# Substitutions in a nanobody against a halobacterial DUF402 protein

The target is a DUF402 domain-containing protein from Halobacteria, possibly a single domain of it: MTDRDGETLAVEREISAGGTYDALGTPRAAGDIAHTKFREGRWWYPTTYRSADGEHKGTYVNICTPVELFPDTVRYVDLHVDVIKYPDGTVERVDDDELDAAVEAGNLPEALAEKARSVAASIERAI

The starting nanobody, numbered sequentially along its chain, is: QVQLQESGGGLVEAGGSLRLSCLGSGLISDLDAMGWFRQAPGKEREFVASILWDFGDTNYADSVKGRFTISRDNAKNTVYLQMSSLKPEDTAVYYCAGLDDDGDYVWGQGTQVTVSS

Modelled complex:
């Protein structure tokens, strides 16, 4: 299900199979809902996972280049570092090593990596 | 450009309650994560509470859990901090803050809360 309001795109999807959300370490059940919100020009987007009856199962925030919304697609470049909010309310910043490796390999400019780190730090303090 | 203005601060006795308000001017809905920070004299500004705009997911510093409640009213473009069971160590300037699309904080001017014994 998608809902679009000019500068904002919300996407909901129903989870079809059980298991574990690898990044969150929480149980995944068929019928869970993932809700992702994109905003034009934003350097990040969250995905919130909930059970069918509304129980919060975690939030995963991706850090990216500014989102570009098109009628049929969303464009951005993943900047590797992410921030996770667990159901118990604890917050963890992850994958700085992937960001560092991309810079060292020449795949990402240092200025862009510095921006990604700044955005991640801000999210980490805010959620 | 969003601007934030706090109100509701004041002097209150220990054990008392206050409600802080943060009124946004401009497009406050552009700020998906909003919250409150505080700064006591000679200390660094510290996180107090936050709320995510879409689902109302909240987070609290350990020092205020169970005593403070953050909430929002989208129609009034306002975020609230209900403070109860106040302690002298809660004395600080309280700042409303939001996170913009660039990942930069937008800050209000602050409102003083003083808790007397």
């Amino acid at each position: 299900m998608t809902d679009r309001d000019g500068e904002t795109l919300a996407v909901e999807r129903e989870i079809s199979a059980g298991g574990t959300y690898d990044a969150l370490g929480t149980p995944r059940a068929a019928g869970d809902i993932a809700h992702t919100k994109f905003r034009e020009g934003r350097w990040w987007y969250p995905t919130t996972y909930r059970s069918a009856d509304g129980e919060h199962k975690g939030t995963y925030v991706n850090i990216c280049t500014p989102v570009e919304l098109f009628p049929d697609t969303v464009r951005y470049v993943d900047l590797h570092v992410d921030v996770i909010k667990y159901p118990d309310g604890t917050v963890e910043r992850v994958d700085d090593d992937e960001l560092d490796a991309a810079v060292e390999a020449g795949n990402l400019p240092e200025a862009l990596a510095e921006k990604a780190r700044s955005v991640a730090a801000s999210i980490e303090r805010a959620i | 450009q969003v601007q934030l203005q706090e109100s509701g601060g004041g002097l209150v006795e220990a054990g008392g309650s206050l409600r802080l308000s943060c009124l946004g001017s401009g497009l406050i809905s552009d700020l998906d994560a909003m919250g409150w920070f505080r700064q006591a004299p000679g200390k660094e500004r510290e996180f107090v509470a936050s709320i995510l705009w879409d689902f109302g997911d909240t987070n609290y510093a350990d020092s205020v859990k169970g005593r403070f409640t953050i909430s929002r009213d989208n129609a009034k473009n306002t975020v609230y901090l209900q403070m109860s069971s106040l302690k002298p160590e809660d004395t600080a300037v309280y700042y409303c803050a939001g996170l913009d699309d660039d990942g930069d904080y937008v800050w209000g001017q602050g409102t003083q809360v003083t808790v007397s014994s």

Every structure and binding effect described here is a computed prediction, not a measurement.

Step 1. D57K+N59Y alters CDR2, where Asp57 forms a salt bridge with target Lys85, and Asn59 rests against that lysine and hydrogen-bonds to the backbone of target Ile127. The variant ranks far below the starting design, which remains the incumbent. No reliable binding mode emerges. Lysine facing lysine may be repulsive, and tyrosine may be too bulky, but the effects cannot be separated.

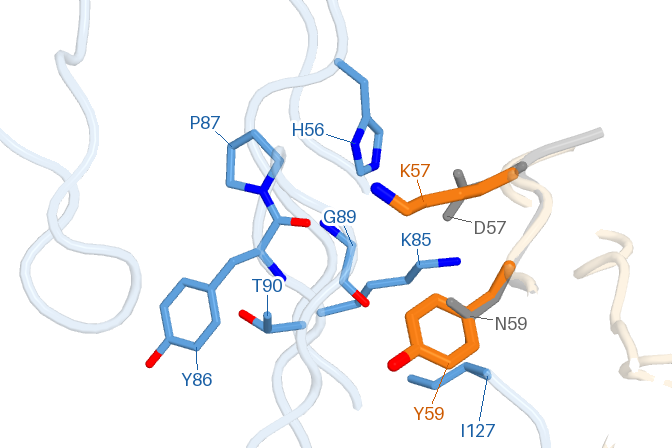
D57K+N59Y laid onto the earlier pose near target Lys85 and Ile127, with old side chains gray, new ones orange and target residues blue. Each close-up shows one of several predicted models, with close polar atoms joined by dashes; the text goes by what most predictions agree on, which may be fewer bonds.

Step 2. D32L+D101E changes two aspartates. Asp32 in CDR1 pairs with target Lys37 and Arg42 and touches Trp44; Asp101 in CDR3 pairs with target Arg39 and Arg42 and bonds backbone to backbone with Trp43. The combination is expected to hurt, and its placement is uncertain. Leucine cannot make polar bonds to this basic patch, while the longer glutamate may misplace its charge.

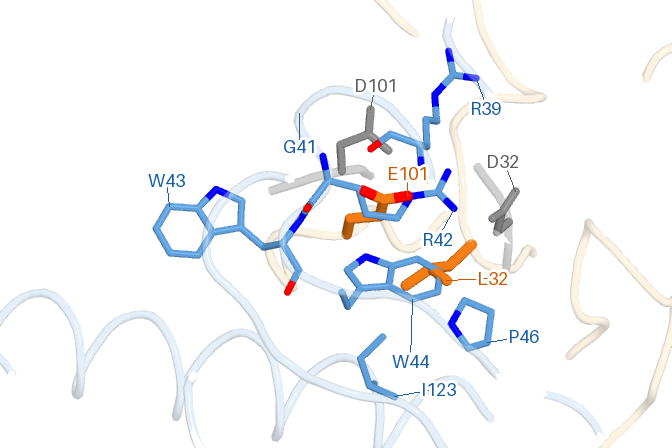
D32L+D101E laid onto the earlier pose near target Arg39, Arg42 and Trp44.

Step 3. G103Y adds a ring to CDR3 where the glycine backbone hydrogen-bonds to Ser122, on a target helix. Predicted binding is much weaker, with no dependable pose. A backbone this close to the helix probably leaves no room for tyrosine.

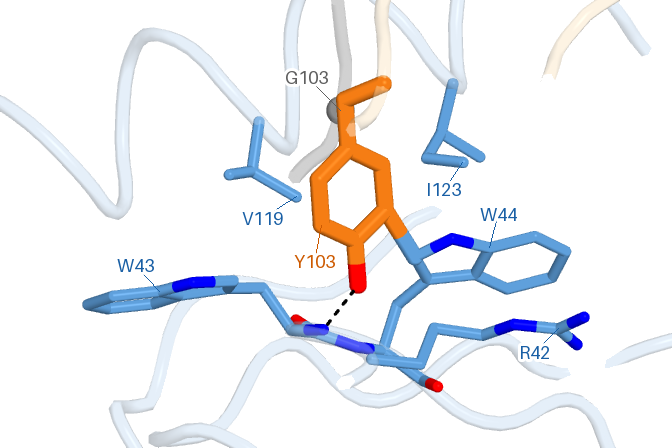
G103Y with target Trp44, Val119 and Ile123.

Step 4. D101Q removes the charge that binder Asp101 presents to target Arg39 and Arg42. The ranking is about the same, so the incumbent stays. Gln101 lies against both arginines and keeps the backbone bond to target Trp43, suggesting that the salt bridges are dispensable.

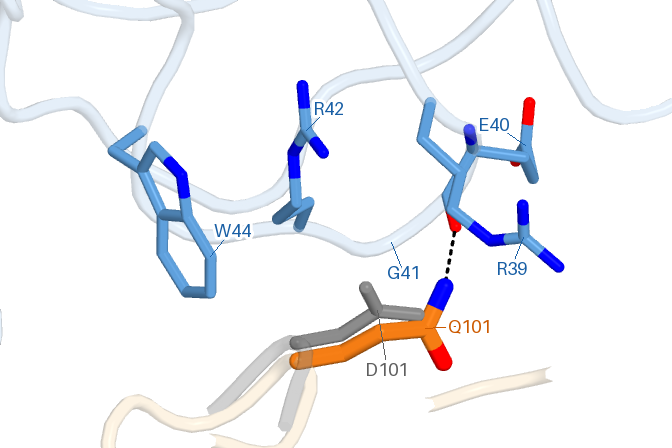
D101Q with target Arg39 and Arg42.

Step 5. D32N+D102S neutralizes Asp32, the partner of target Lys37 and Arg42, and CDR3 Asp102, which hydrogen-bonds to target Trp43 and, through its backbone, to Lys115. This design is predicted to bind more tightly and becomes the incumbent. Asn32 hydrogen-bonds to target Arg42 and still touches Trp44, while Ser102 keeps the Lys115 bond. Neutral polar groups may cost less to withdraw from water than carboxylates, though neither substitution can be credited alone.

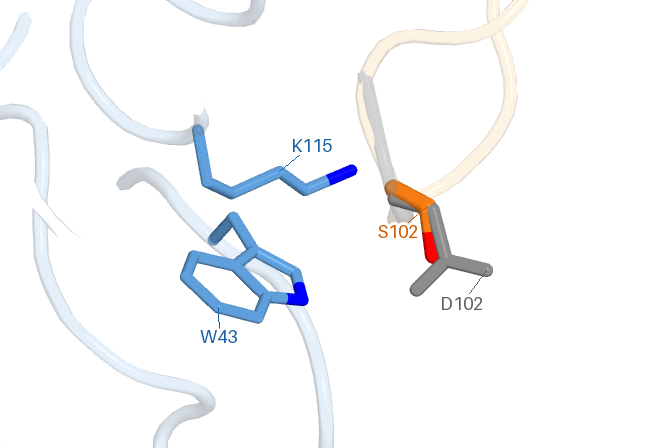
D102S with target Trp43 and Lys115.

Step 6. L99D+Y105F changes CDR3, where Leu99 lies against target Trp44 and Tyr105 hydrogen-bonds to the backbone of target Ser122. The pair is expected to hurt substantially. The nanobody shifts: Asp99 engages target Ser122 and Arg125, and Phe105 only grazes Arg125. The new salt bridge apparently cannot repay the loss of hydrophobic packing and the tyrosine hydroxyl.

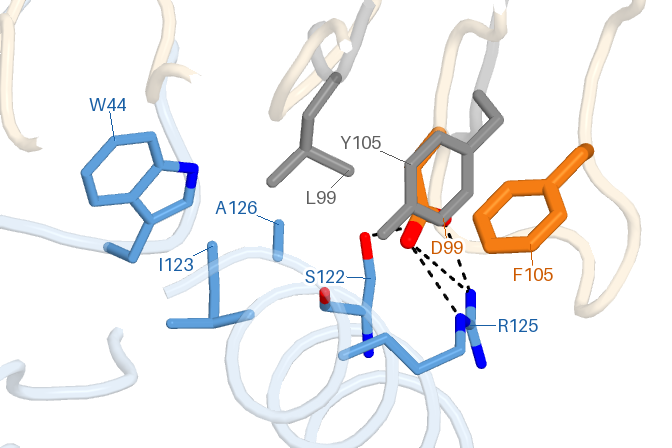
L99D+Y105F with target Trp44, Ser122 and Arg125.

Step 7. N59Q+S102Y enlarges Asn59, now hydrogen-bonded to target Lys85 and the Ile127 backbone, and Ser102, whose backbone bonds to target Lys115. The result ranks far lower. Gln59 touches Ile127 but makes neither hydrogen bond, perhaps because its amide overshoots. Tyr102 keeps the backbone bond and gains nothing from its ring.

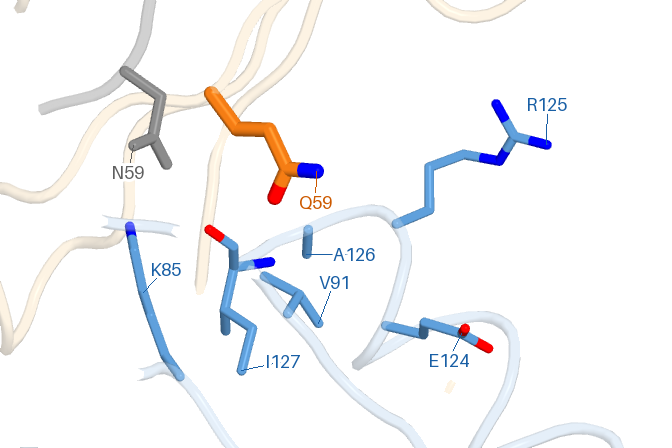
N59Q with target Lys85, Ala126 and Ile127.

Step 8. W53F+F55L shrinks two CDR2 aromatics: Trp53, which has no persistent contact, and Phe55, which rests on Thr48 in a target strand. Predicted binding is essentially unchanged, and the incumbent is retained. Phe53 stays unengaged, Leu55 just brushes Thr48, and binder Tyr105 gains packing on target Ser122. In this background the original rings seem to contribute little.

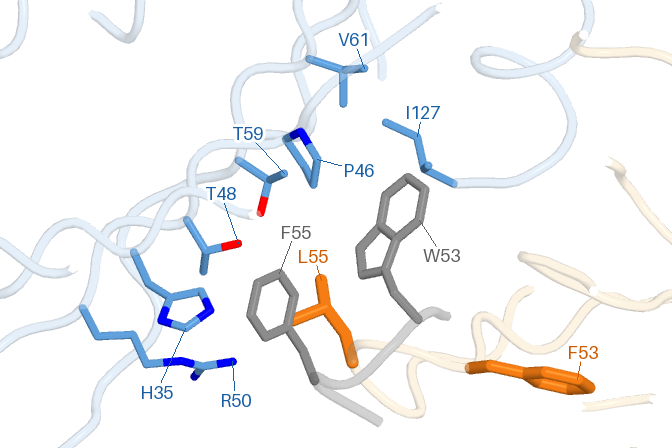
W53F+F55L with target His35, Pro46 and Thr48.

Step 9. N59D puts a carboxylate in place of the binder amide linking target Lys85 and the Ile127 backbone. The variant is predicted to bind more weakly. Despite the nearby lysine, Asp59 holds no lasting contact. Aspartate cannot donate a side-chain hydrogen bond, which this site probably requires.

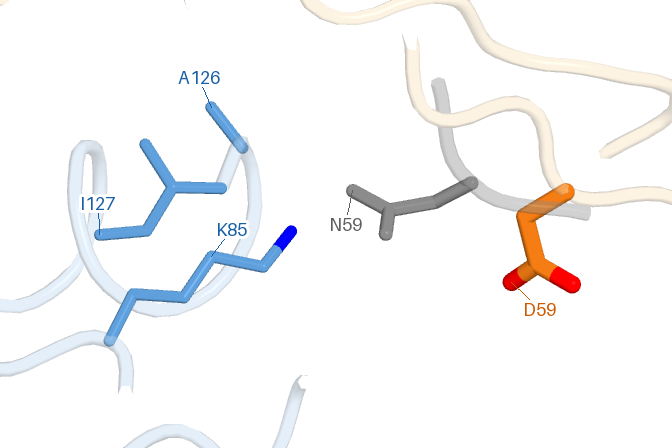
N59D with target Lys85, Ala126 and Ile127.

Step 10. W53D+D101W replaces the unengaged Trp53 along with Asp101, which pairs with target Arg39, touches Arg42 and bonds to the Trp43 backbone. It ranks lower than the incumbent. Asp53 gains a salt bridge with target Lys37, and Trp101 lies against both arginines with its backbone bond intact. These plausible contacts do not explain the decline.

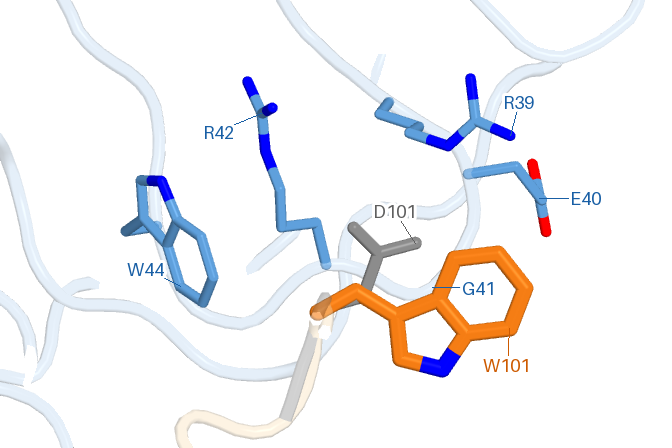
D101W with target Arg39 and Arg42.

Step 11. L52I+D101N changes the branching of CDR2 Leu52, which touches target Ile127, and neutralizes Asp101 beside target Arg39 and Arg42. Together they are expected to help, and both are carried forward. Ile52 still touches Ile127. Asn101 retains the Trp43 bond, fits against target Gly41 and Arg42, and hydrogen-bonds to the Glu40 backbone. A short amide may suit this target loop, although the isoleucine could share the credit.

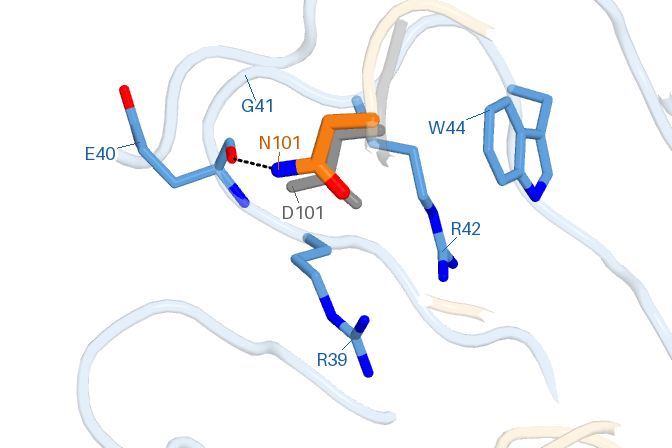
D101N with target Glu40, Gly41 and Arg42.

Step 12. G103S gives a small side chain to the binder glycine whose backbone bonds to target Ser122. The design ranks far lower and has no convincing placement. Since serine fares as poorly as tyrosine, the position probably needs glycine's close approach or its backbone freedom.

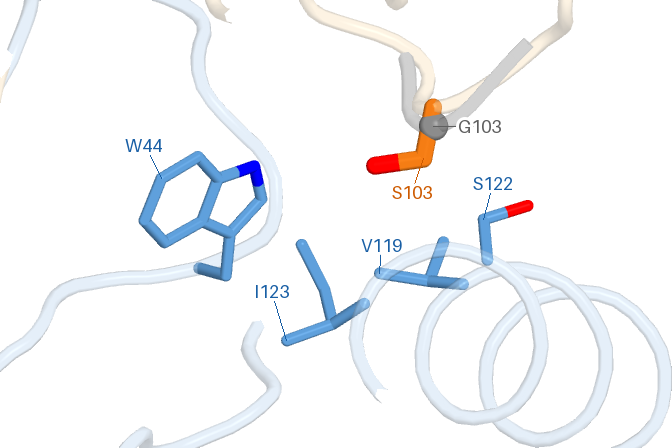
G103S with target Val119, Ser122 and Ile123.

Step 13. D100H+G103M replaces CDR3 Asp100, which grazes target Trp44, and the same glycine beside target Ser122. Binding is predicted to be much weaker, and the pose is unresolved. Losing the glycine could account for this by itself, so little is learned about histidine.

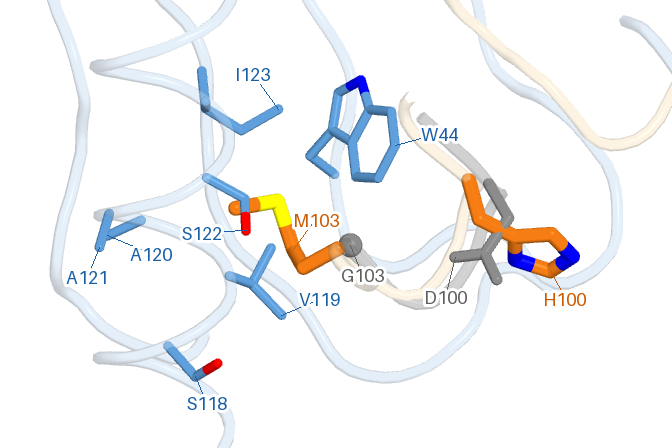
D100H+G103M laid onto the earlier pose near target Trp44, Val119 and Ser122.

Step 14. D30S changes a CDR1 aspartate that initially paired with target Arg39 but has no stable contact in the incumbent. The variant ranks higher and takes its place. Ser30 merely brushes Arg39. Elsewhere, binder Ile52 gains packing on target Ala126, and Phe55 on His35 and Lys37, while binder Asp54 and Asp57 lose salt bridges to Lys37 and Lys85. The benefit may be indirect, with removal of an idle charge letting CDR2 settle.

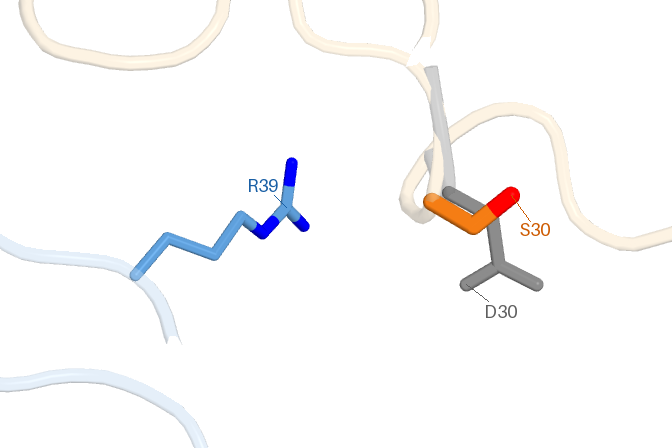
D30S with target Arg39.

Step 15. W53F+F55I acts on CDR2 rings that are now well engaged: Trp53 with target Thr8 and Arg39, and Phe55 with target His35, Lys37, Pro46 and Thr48. The smaller pair is expected to hurt. Phe53 disengages, Ile55 reaches only Thr48, and binder Asn101 loses its bond to target Glu40. The contrast with step 8 may arise because there is now more packing to lose, though isoleucine also differs from leucine in shape.

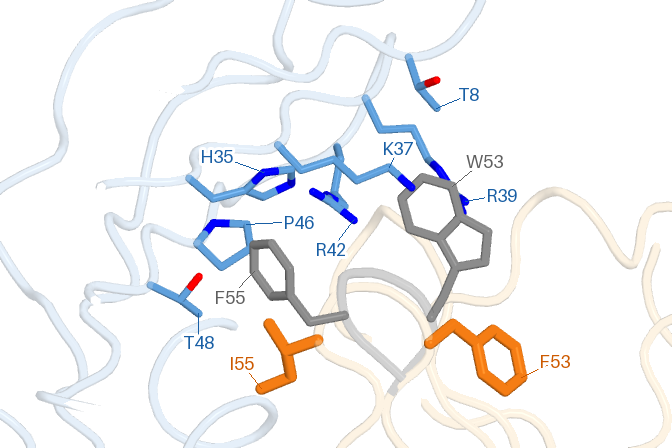
W53F+F55I with target Thr8, His35, Arg39 and Thr48.

Step 16. L31V+S102F replaces CDR1 Leu31, in light contact with target Arg39, and Ser102, whose backbone and hydroxyl both bond to target Lys115. The model predicts far weaker binding. Val31 loses contact, Phe102 keeps only the backbone bond, and binder Asn101 lets go of target Glu40 and Gly41. Together with step 7, this hints that a ring at 102 fits poorly, though neither step isolates it.

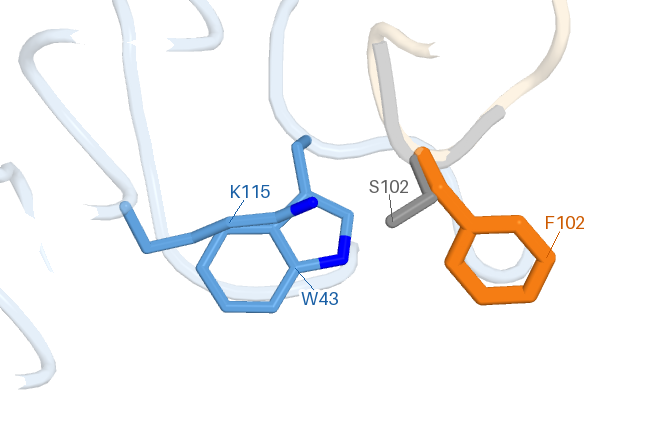
S102F with target Trp43 and Lys115.

Step 17. F55G removes the binder ring spanning target His35, Lys37, Pro46 and Thr48. The variant ranks lower. Gly55 makes no sustained contact, and neighboring Asp54 leaves target Pro46 and switches its salt bridge from Arg42 to Lys37. The ring probably both covers the strand surface and steadies CDR2.

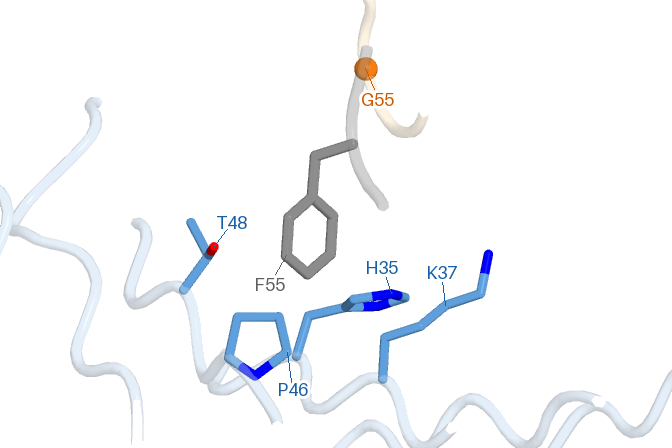
F55G with target His35, Lys37, Pro46 and Thr48.

The best design is the incumbent from step 14, carrying D30S+D32N+L52I+D101N+D102S. It ranks far above the start and has a confidently modelled interface. Its sequence is: QVQLQESGGGLVEAGGSLRLSCLGSGLISSLNAMGWFRQAPGKEREFVASIIWDFGDTNYADSVKGRFTISRDNAKNTVYLQMSSLKPEDTAVYYCAGLDNSGDYVWGQGTQVTVSS

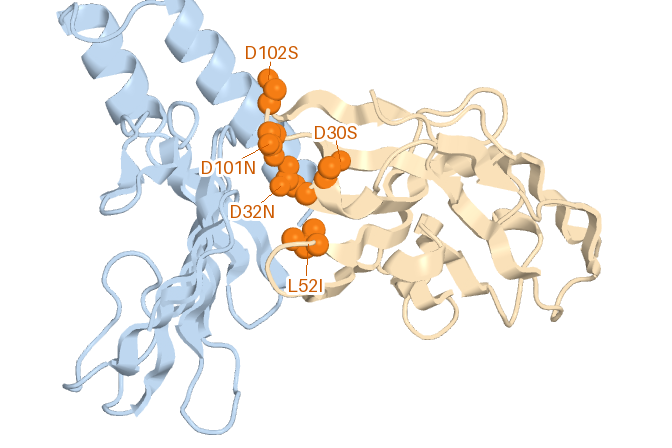
The final complex, with the target pale blue, the binder pale orange and side chains that differ from the start shown as orange spheres.

Although this target site is rich in arginine and lysine, the predictions favor small, neutral polar residues at several binder positions: Ser30 near target Arg39, Asn32 at Arg39 and Arg42, Asn101 along the loop from Glu40 to Trp43, and Ser102 at Lys115. Of these, only Ser30 is tested alone. Binder Asp54 retains a salt bridge with target Arg42, so charge still has a place.

Along the target helix, the predictions favor Gly103 and, less certainly, Tyr105, both bonding to Ser122. Asn59 supplies a short amide between target Lys85 and the end of the chain. Hydrophobic packing comes from binder Leu99 on target Trp44, Ile52 on Ala126 and Ile127, Trp53 on Thr8 and Arg39, and Phe55 across His35, Lys37, Pro46 and Thr48.

The predictions argue most strongly against adding a side chain at binder position 103. They also disfavor aspartate at 59 and removal of the ring at 55 once it is well seated. On evidence from paired substitutions only, they discourage aromatics at 102, longer residues at 59 and a charge at 99.